# Fitting a minibinder to a surface of methionines and charges

A surface that mixes methionines with charged residues makes competing demands on a binder. Flexible methionine side chains suit nonpolar partners, while nearby arginines and carboxylates are costly to bury without hydrogen bonds. The target here, a periplasmic heavy metal sensor from Acidipila sp. EB88, presented such a surface, mostly on helices.

Target sequence: MSPDRELEHLTKALNLSSDQQAQIKPILQDRQTQMMQIHEDTSTARPDKMAKMKSLDEASNSKLEAVLTADQKPKYEKMIADRKARMQEMRESHQNGGDAQPQ

Starting 68-residue minibinder: SEEEAAEGDIGKTPAQIRAEARATAREILANPTLRKFSRDELVWFLINHQNKEPPEINRILDAVKELA

Folding the sequences together gives this model.
Amino acid sequence: MSPDRELEHLTKALNLSSDQQAQIKPILQDRQTQMMQIHEDTSTARPDKMAKMKSLDEASNSKLEAVLTADQKPKYEKMIADRKARMQEMRESHQNGGDAQPQ
Amino acid sequence: SEEEAAEGDIGKTPAQIRAEARATAREILANPTLRKFSRDELVWFLINHQNKEPPEINRILDAVKELA
């Protein structure tokens, strides 16, 4: 799985310049490498892996925002909010049996 | 089946949509780390790292189960 699809999406959504694309590509590559390292660590339980991946995404989002202009930043923040909404939609569809136990 | 269309599905035939989901599923299963992901981990990855939308994610998840 290559980060090129996300870079392509960000470029279209934010109208990234070529210079911005060159700065963002390694941020996305490093995030994917670190995500793989987190998951390959067999000493870390799954809830801790998810927490580490969330922290990795937050750090990567901060690096990415440092590359963006003031006009681009709110668009990127909306994309992040939309991702959270998609996460909730997938969670609700998974629990759509009506018999789900409270957590 | 009559799933909601993701934005990236525009202009694609049903056969293309199915083939793309299966190709993505094969990439996941070929990766020693991704193939071990739980459903929740895979959904998180597909949304946050691959920018997938729920209709395509559901097709990918179904394909992973079918091909595994």

All structures and binding outcomes below were computed, and none was measured. Each variant was built from and compared with the parent, the best design up to that point.

## 1. Positions 44 and 47

Swapping W to Y at position 44 and I to A at position 47 lowered predicted affinity. In the binder's second helix, Y44 kept tryptophan's contacts with target M50, M53, D57 and M87 and hydrogen-bonded to D57. A47 still touched M87 but lost isoleucine's packing against R83 and R86. That loss may have mattered, though neither swap was tested alone.

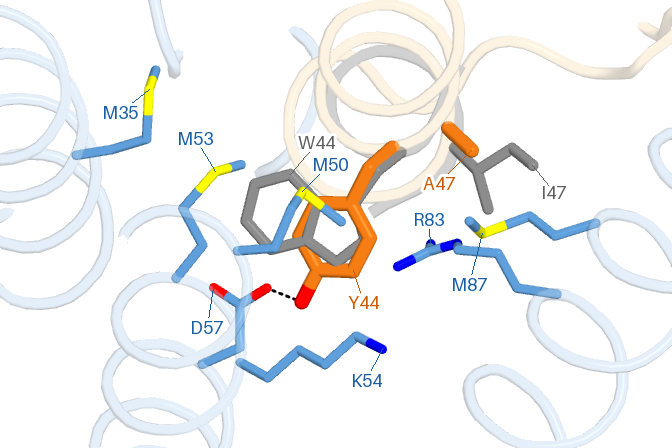
W to Y at 44 and I to A at 47 near target M50, D57, R83 and M87, with old side chains gray, new ones orange and target residues blue. These views use one predicted model apiece and draw its polar contacts as dashes; the text follows the consensus of the predictions, so the two can differ.

## 2. Positions 51 and 57

With N to T at position 51 and I to K at position 57, the variant ranked far worse. Binder loop residue N51 had hydrogen-bonded to target H9 and R86, and I57, in the third helix, had rested against target M90. No reliable bound structure emerged to show which swap was responsible.

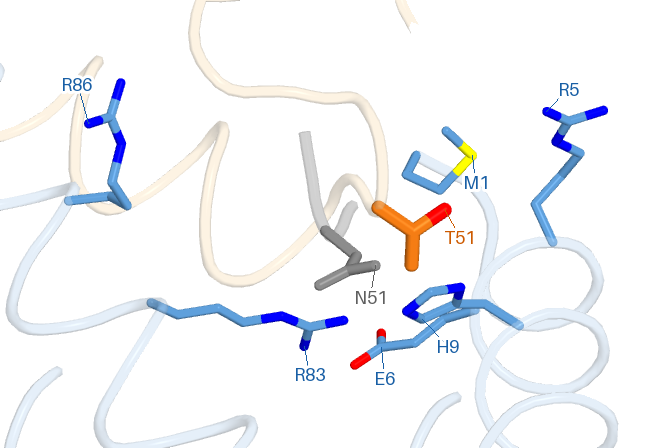
N to T at 51 near target H9, R83 and R86.

## 3. Position 51

The swap of N to S at position 51 was predicted to bind worse. Serine still touched target H9 and bonded to R83, but the hydrogen bonds to H9 and R86 disappeared. It was probably too short to bridge them as asparagine's amide had.

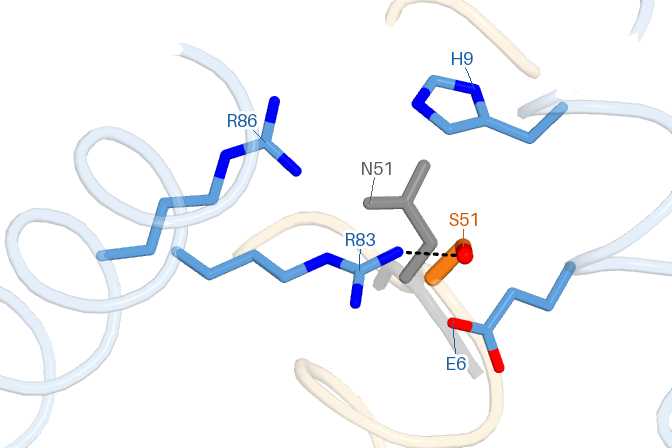
N to S at 51 near target H9, R83 and R86.

## 4. Position 34

Predicted affinity fell with L to H at position 34. This loop leucine had lain against target M1 and M36, whereas histidine reached only M1. A polar ring was likely a poorer match for methionines.

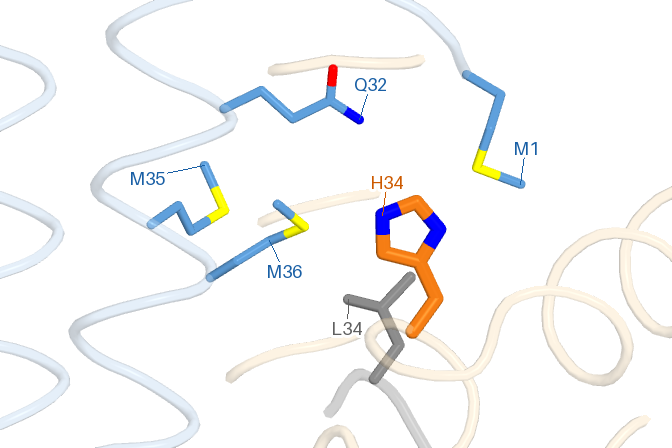
L to H at 34 near target M1 and M36.

## 5. Position 51

Changing N to Y at position 51 gave a variant that ranked worse. Tyrosine spread across target E6, H9, L10, M79 and R83, hydrogen-bonding to E6 and R83. The broader contact apparently did not repay the loss of asparagine's bonds to H9 and R86.

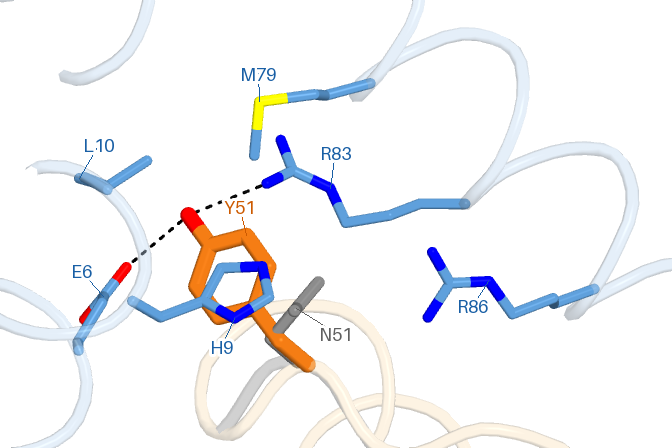
N to Y at 51 near target E6, H9, L10, M79 and R83.

## 6. Positions 33 and 34

Together, T to S at position 33 and L to K at position 34 lowered predicted affinity sharply. S33 kept the hydrogen bond to target E40 but left M36 and H39, while K34 lost M1. Binder F37 and F45 also lost methionine contacts, suggesting that a shared nonpolar cluster had loosened.

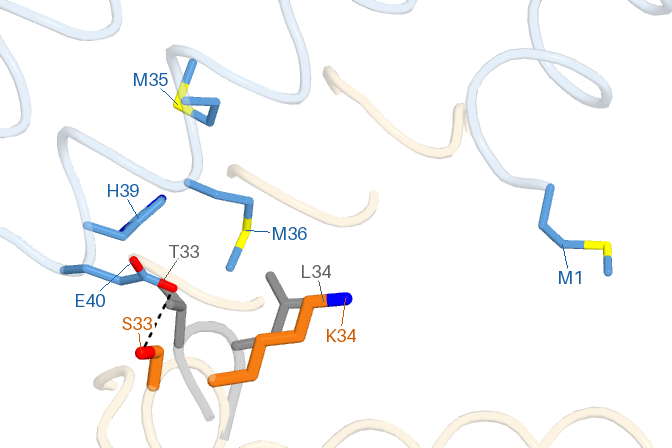
T to S at 33 and L to K at 34 near target M1, M36 and E40.

## 7. Position 57

With I to Y at position 57, the design was predicted to bind far worse. Isoleucine had sat against target M90, and the variant could not be docked with confidence. Tyrosine may have been too bulky, but no contacts were available to check this.

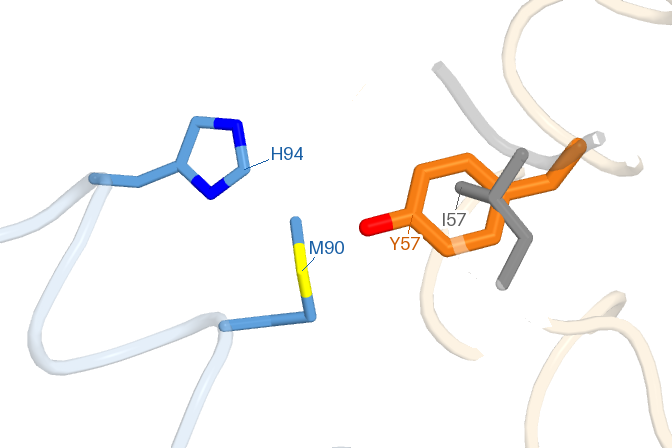
I to Y at 57 near target M90 and H94.

## 8. Positions 27 and 41

The variant with E to D at position 27 and E to Q at position 41 ranked worse. In the first helix, the shorter D27 lost contact with target M1. In the second, neutral Q41 only grazed target H39, giving up a hydrogen bond to it and a salt bridge with R46. Either loss could have contributed.

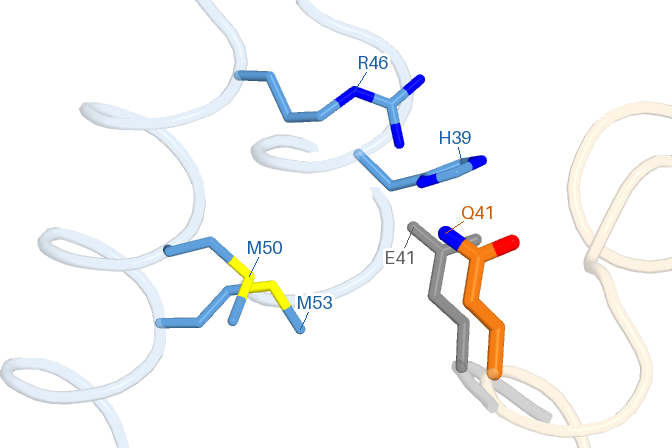
E to Q at 41 near target H39, R46 and M50.

## 9. Positions 48 and 54

Swapping N to Y at position 48 and P to W at position 54 made predicted affinity fall steeply. The backbone of N48 had bonded to target R83, and P54 had nestled against R86, E89 and M90. The large rings may have crowded the interface, although the bound arrangement was too uncertain to tell.

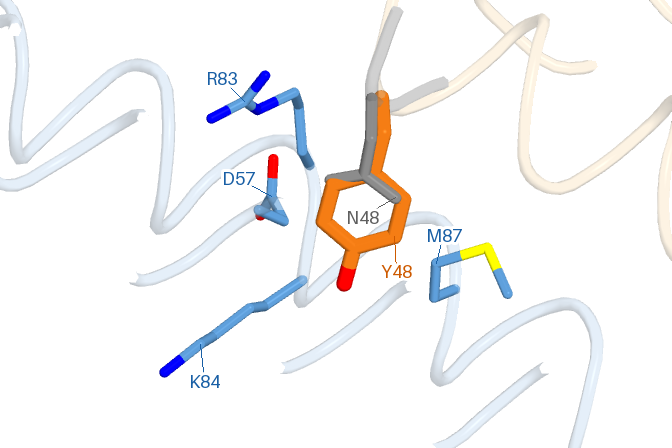
N to Y at 48 near target D57, R83 and M87.

## 10. Positions 50 and 52

The pairing of Q to N at position 50 and K to E at position 52 was predicted to bind worse. N50 traded packing against target M1 for a bond to its backbone, and binder E27 and L34 also lost M1. E52 removed a like-charge pairing with target R5 but formed no salt bridge. Poorer coverage of M1 may have outweighed any electrostatic relief.

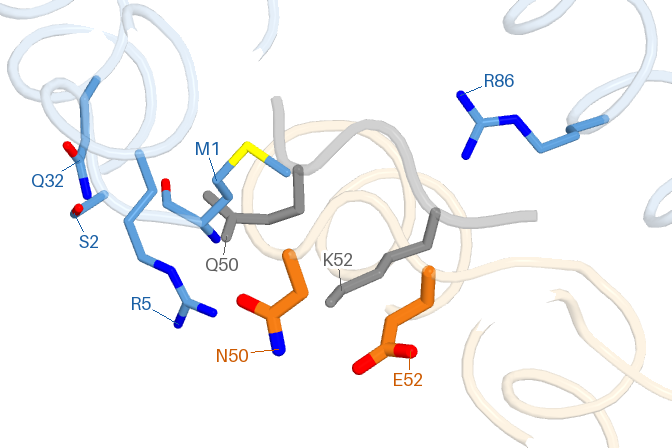
Q to N at 50 and K to E at 52 near target M1, R5 and R86.

## 11. Position 27

With E to W at position 27, the design ranked worse. Tryptophan touched target M1, as glutamate had, but binder L34 lost that contact and N48 lost its bond to target R83. The ring seemed to disturb the fit without finding a new partner.

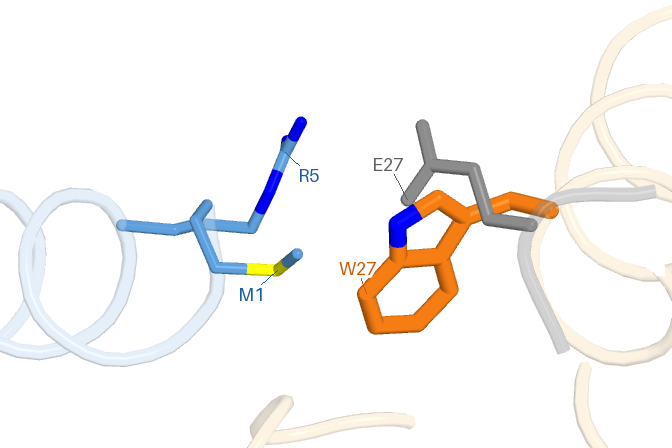
E to W at 27 near target M1 and R5.

## 12. Position 52

Swapping K to F at position 52 raised predicted affinity, and this variant became the parent. Lysine had held a positive charge near target R5. Phenylalanine lay against that arginine and kept the loop's backbone bond to R86, plausibly replacing repulsion with favorable packing. Binder W44 and Q50 also gained hydrogen bonds, to target D57 and the S2 backbone respectively.

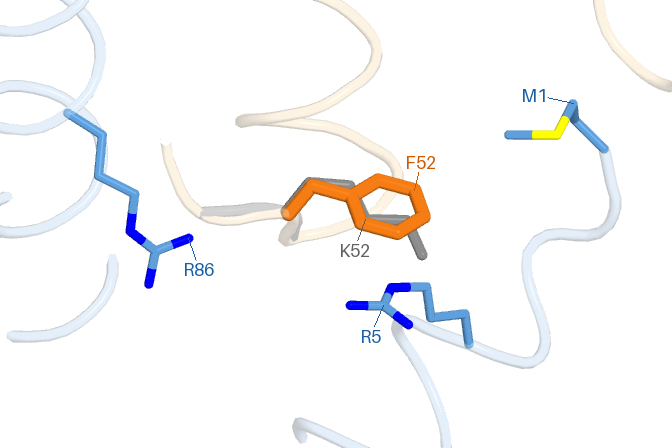
K to F at 52 near target R5 and R86.

## 13. Position 37

The swap of F to K at position 37 ranked far worse than the F52 parent. The loop phenylalanine had covered target M35 and H39, while lysine found no lasting partner. Binder T33 also lost its bond to target E40, suggesting that the ring had helped seat the loop.

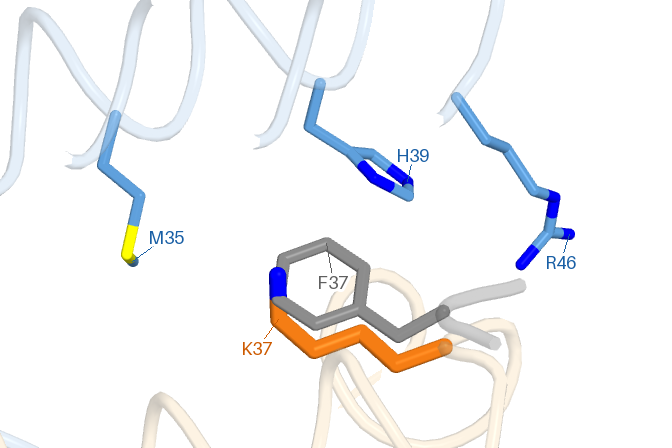
F to K at 37 near target M35, H39 and R46.

## 14. Positions 48 and 49

Predicted affinity dropped sharply with N to T at position 48 and H to F at position 49. T48 made only glancing contacts and lost the backbone bond to target R83. F49 stayed against target R31 and M35 but could not supply the hydrogen bond that histidine made to D57 in this parent. Both polar losses were plausible causes.

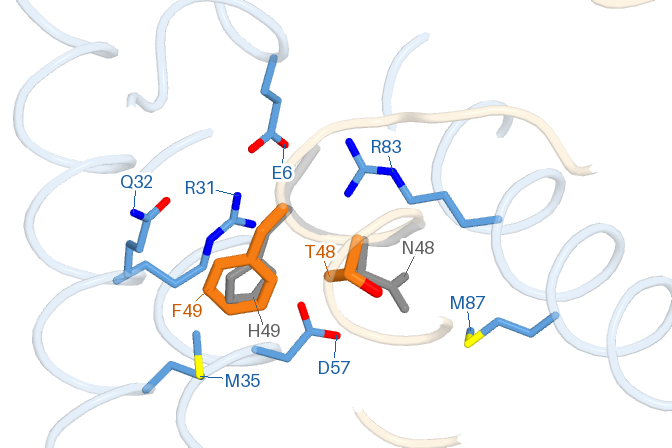
N to T at 48 and H to F at 49 near target R31, M35, D57 and R83.

## 15. Position 51

On the F52 parent, N to Y at position 51 was predicted to bind far worse. Tyrosine again reached target E6, L10, M79 and R83, and its backbone bonded to R86. The asparagine side chain's bonds were gone, however, and binder Q50 lost its bond to target S2. As before, precise polar pairing seemed to matter more than contact area.

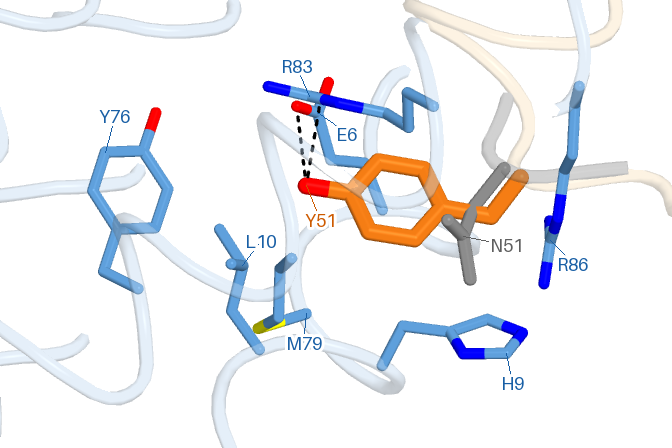
N to Y at 51 near target E6, H9, M79, R83 and R86.

## 16. Positions 36 and 44

With K to R at position 36 and W to F at position 44, the variant ranked better and became the parent. Loop residue K36 had only brushed target R46, whereas R36 bonded to it through the backbone. F44 lost the hydrogen bond to target D57 but added M35 and M53 to its contacts with M50 and M87. The smaller ring may have settled better among the methionines, though the swaps were not separated.

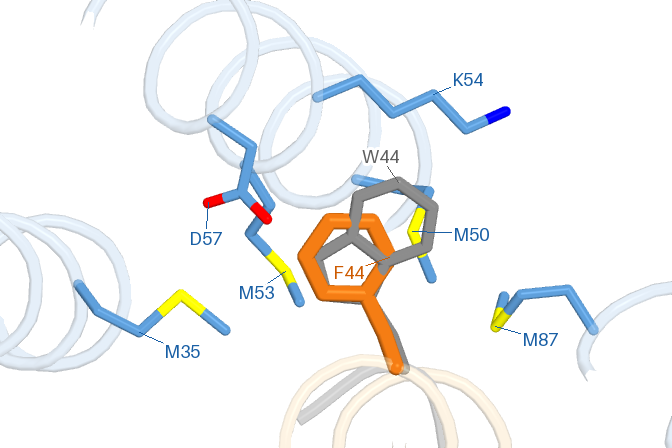
W to F at 44 among target M35, M50, M53, K54, D57 and M87.

## 17. Position 36

Changing R to T at position 36 left predicted affinity about the same, so the parent kept R36. Threonine preserved the backbone bond to target R46, suggesting that the arginine side chain was not essential.

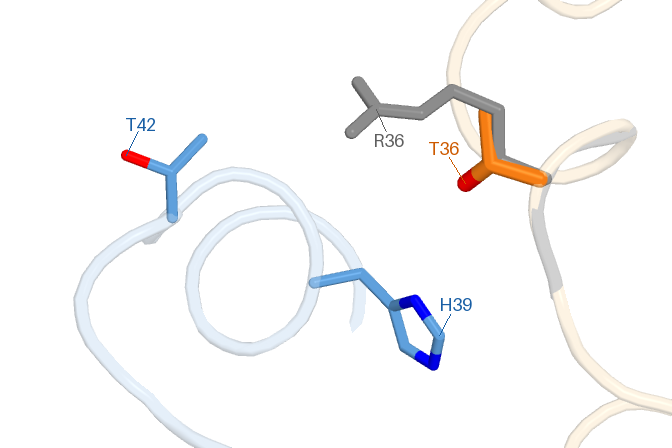
R to T at 36 near target H39 and T42.

## The final design and what the target favors

The best design was variant 16, carrying K to R at position 36, W to F at position 44 and K to F at position 52. It ranked far better than the start, with a confidently modelled interface.

Final sequence: SEEEAAEGDIGKTPAQIRAEARATAREILANPTLRRFSRDELVFFLINHQNFEPPEINRILDAVKELA

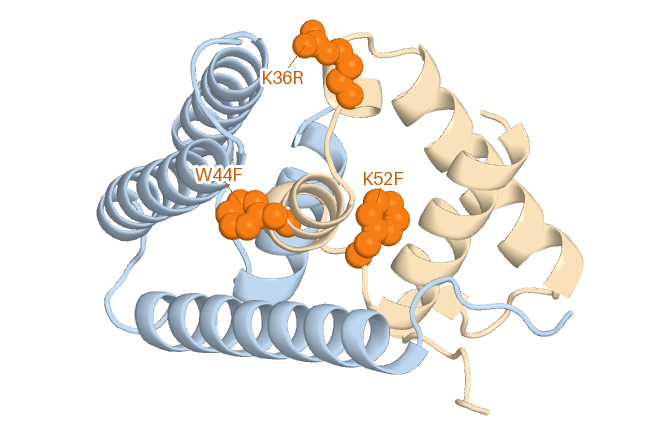
The final complex, with the target pale blue, the binder pale orange and side chains that differ from the start as orange spheres.

The predictions favored nonpolar side chains against the target's methionines: binder L34 on M1 and M36, F37 on M35 and M36, F44 among M35, M50, M53 and M87, and I57 on M90. Binder I47 and F45 extended this coverage. Beside target R5, they favored an uncharged ring at binder position 52 over lysine.

Polar positions appeared to need an exact fit. Binder N51 bridged target H9 and R86, and no replacement matched it. The predictions also supported keeping binder E41 against target H39 and R46, and H49 against D57, although that evidence came from paired swaps. Position 36 accepted either arginine or threonine.

The changes to avoid, on these predictions, were polar or charged replacements for binder L34 and F37, and large rings at positions 27, 51 and 57, with 48 and 54 also suspect.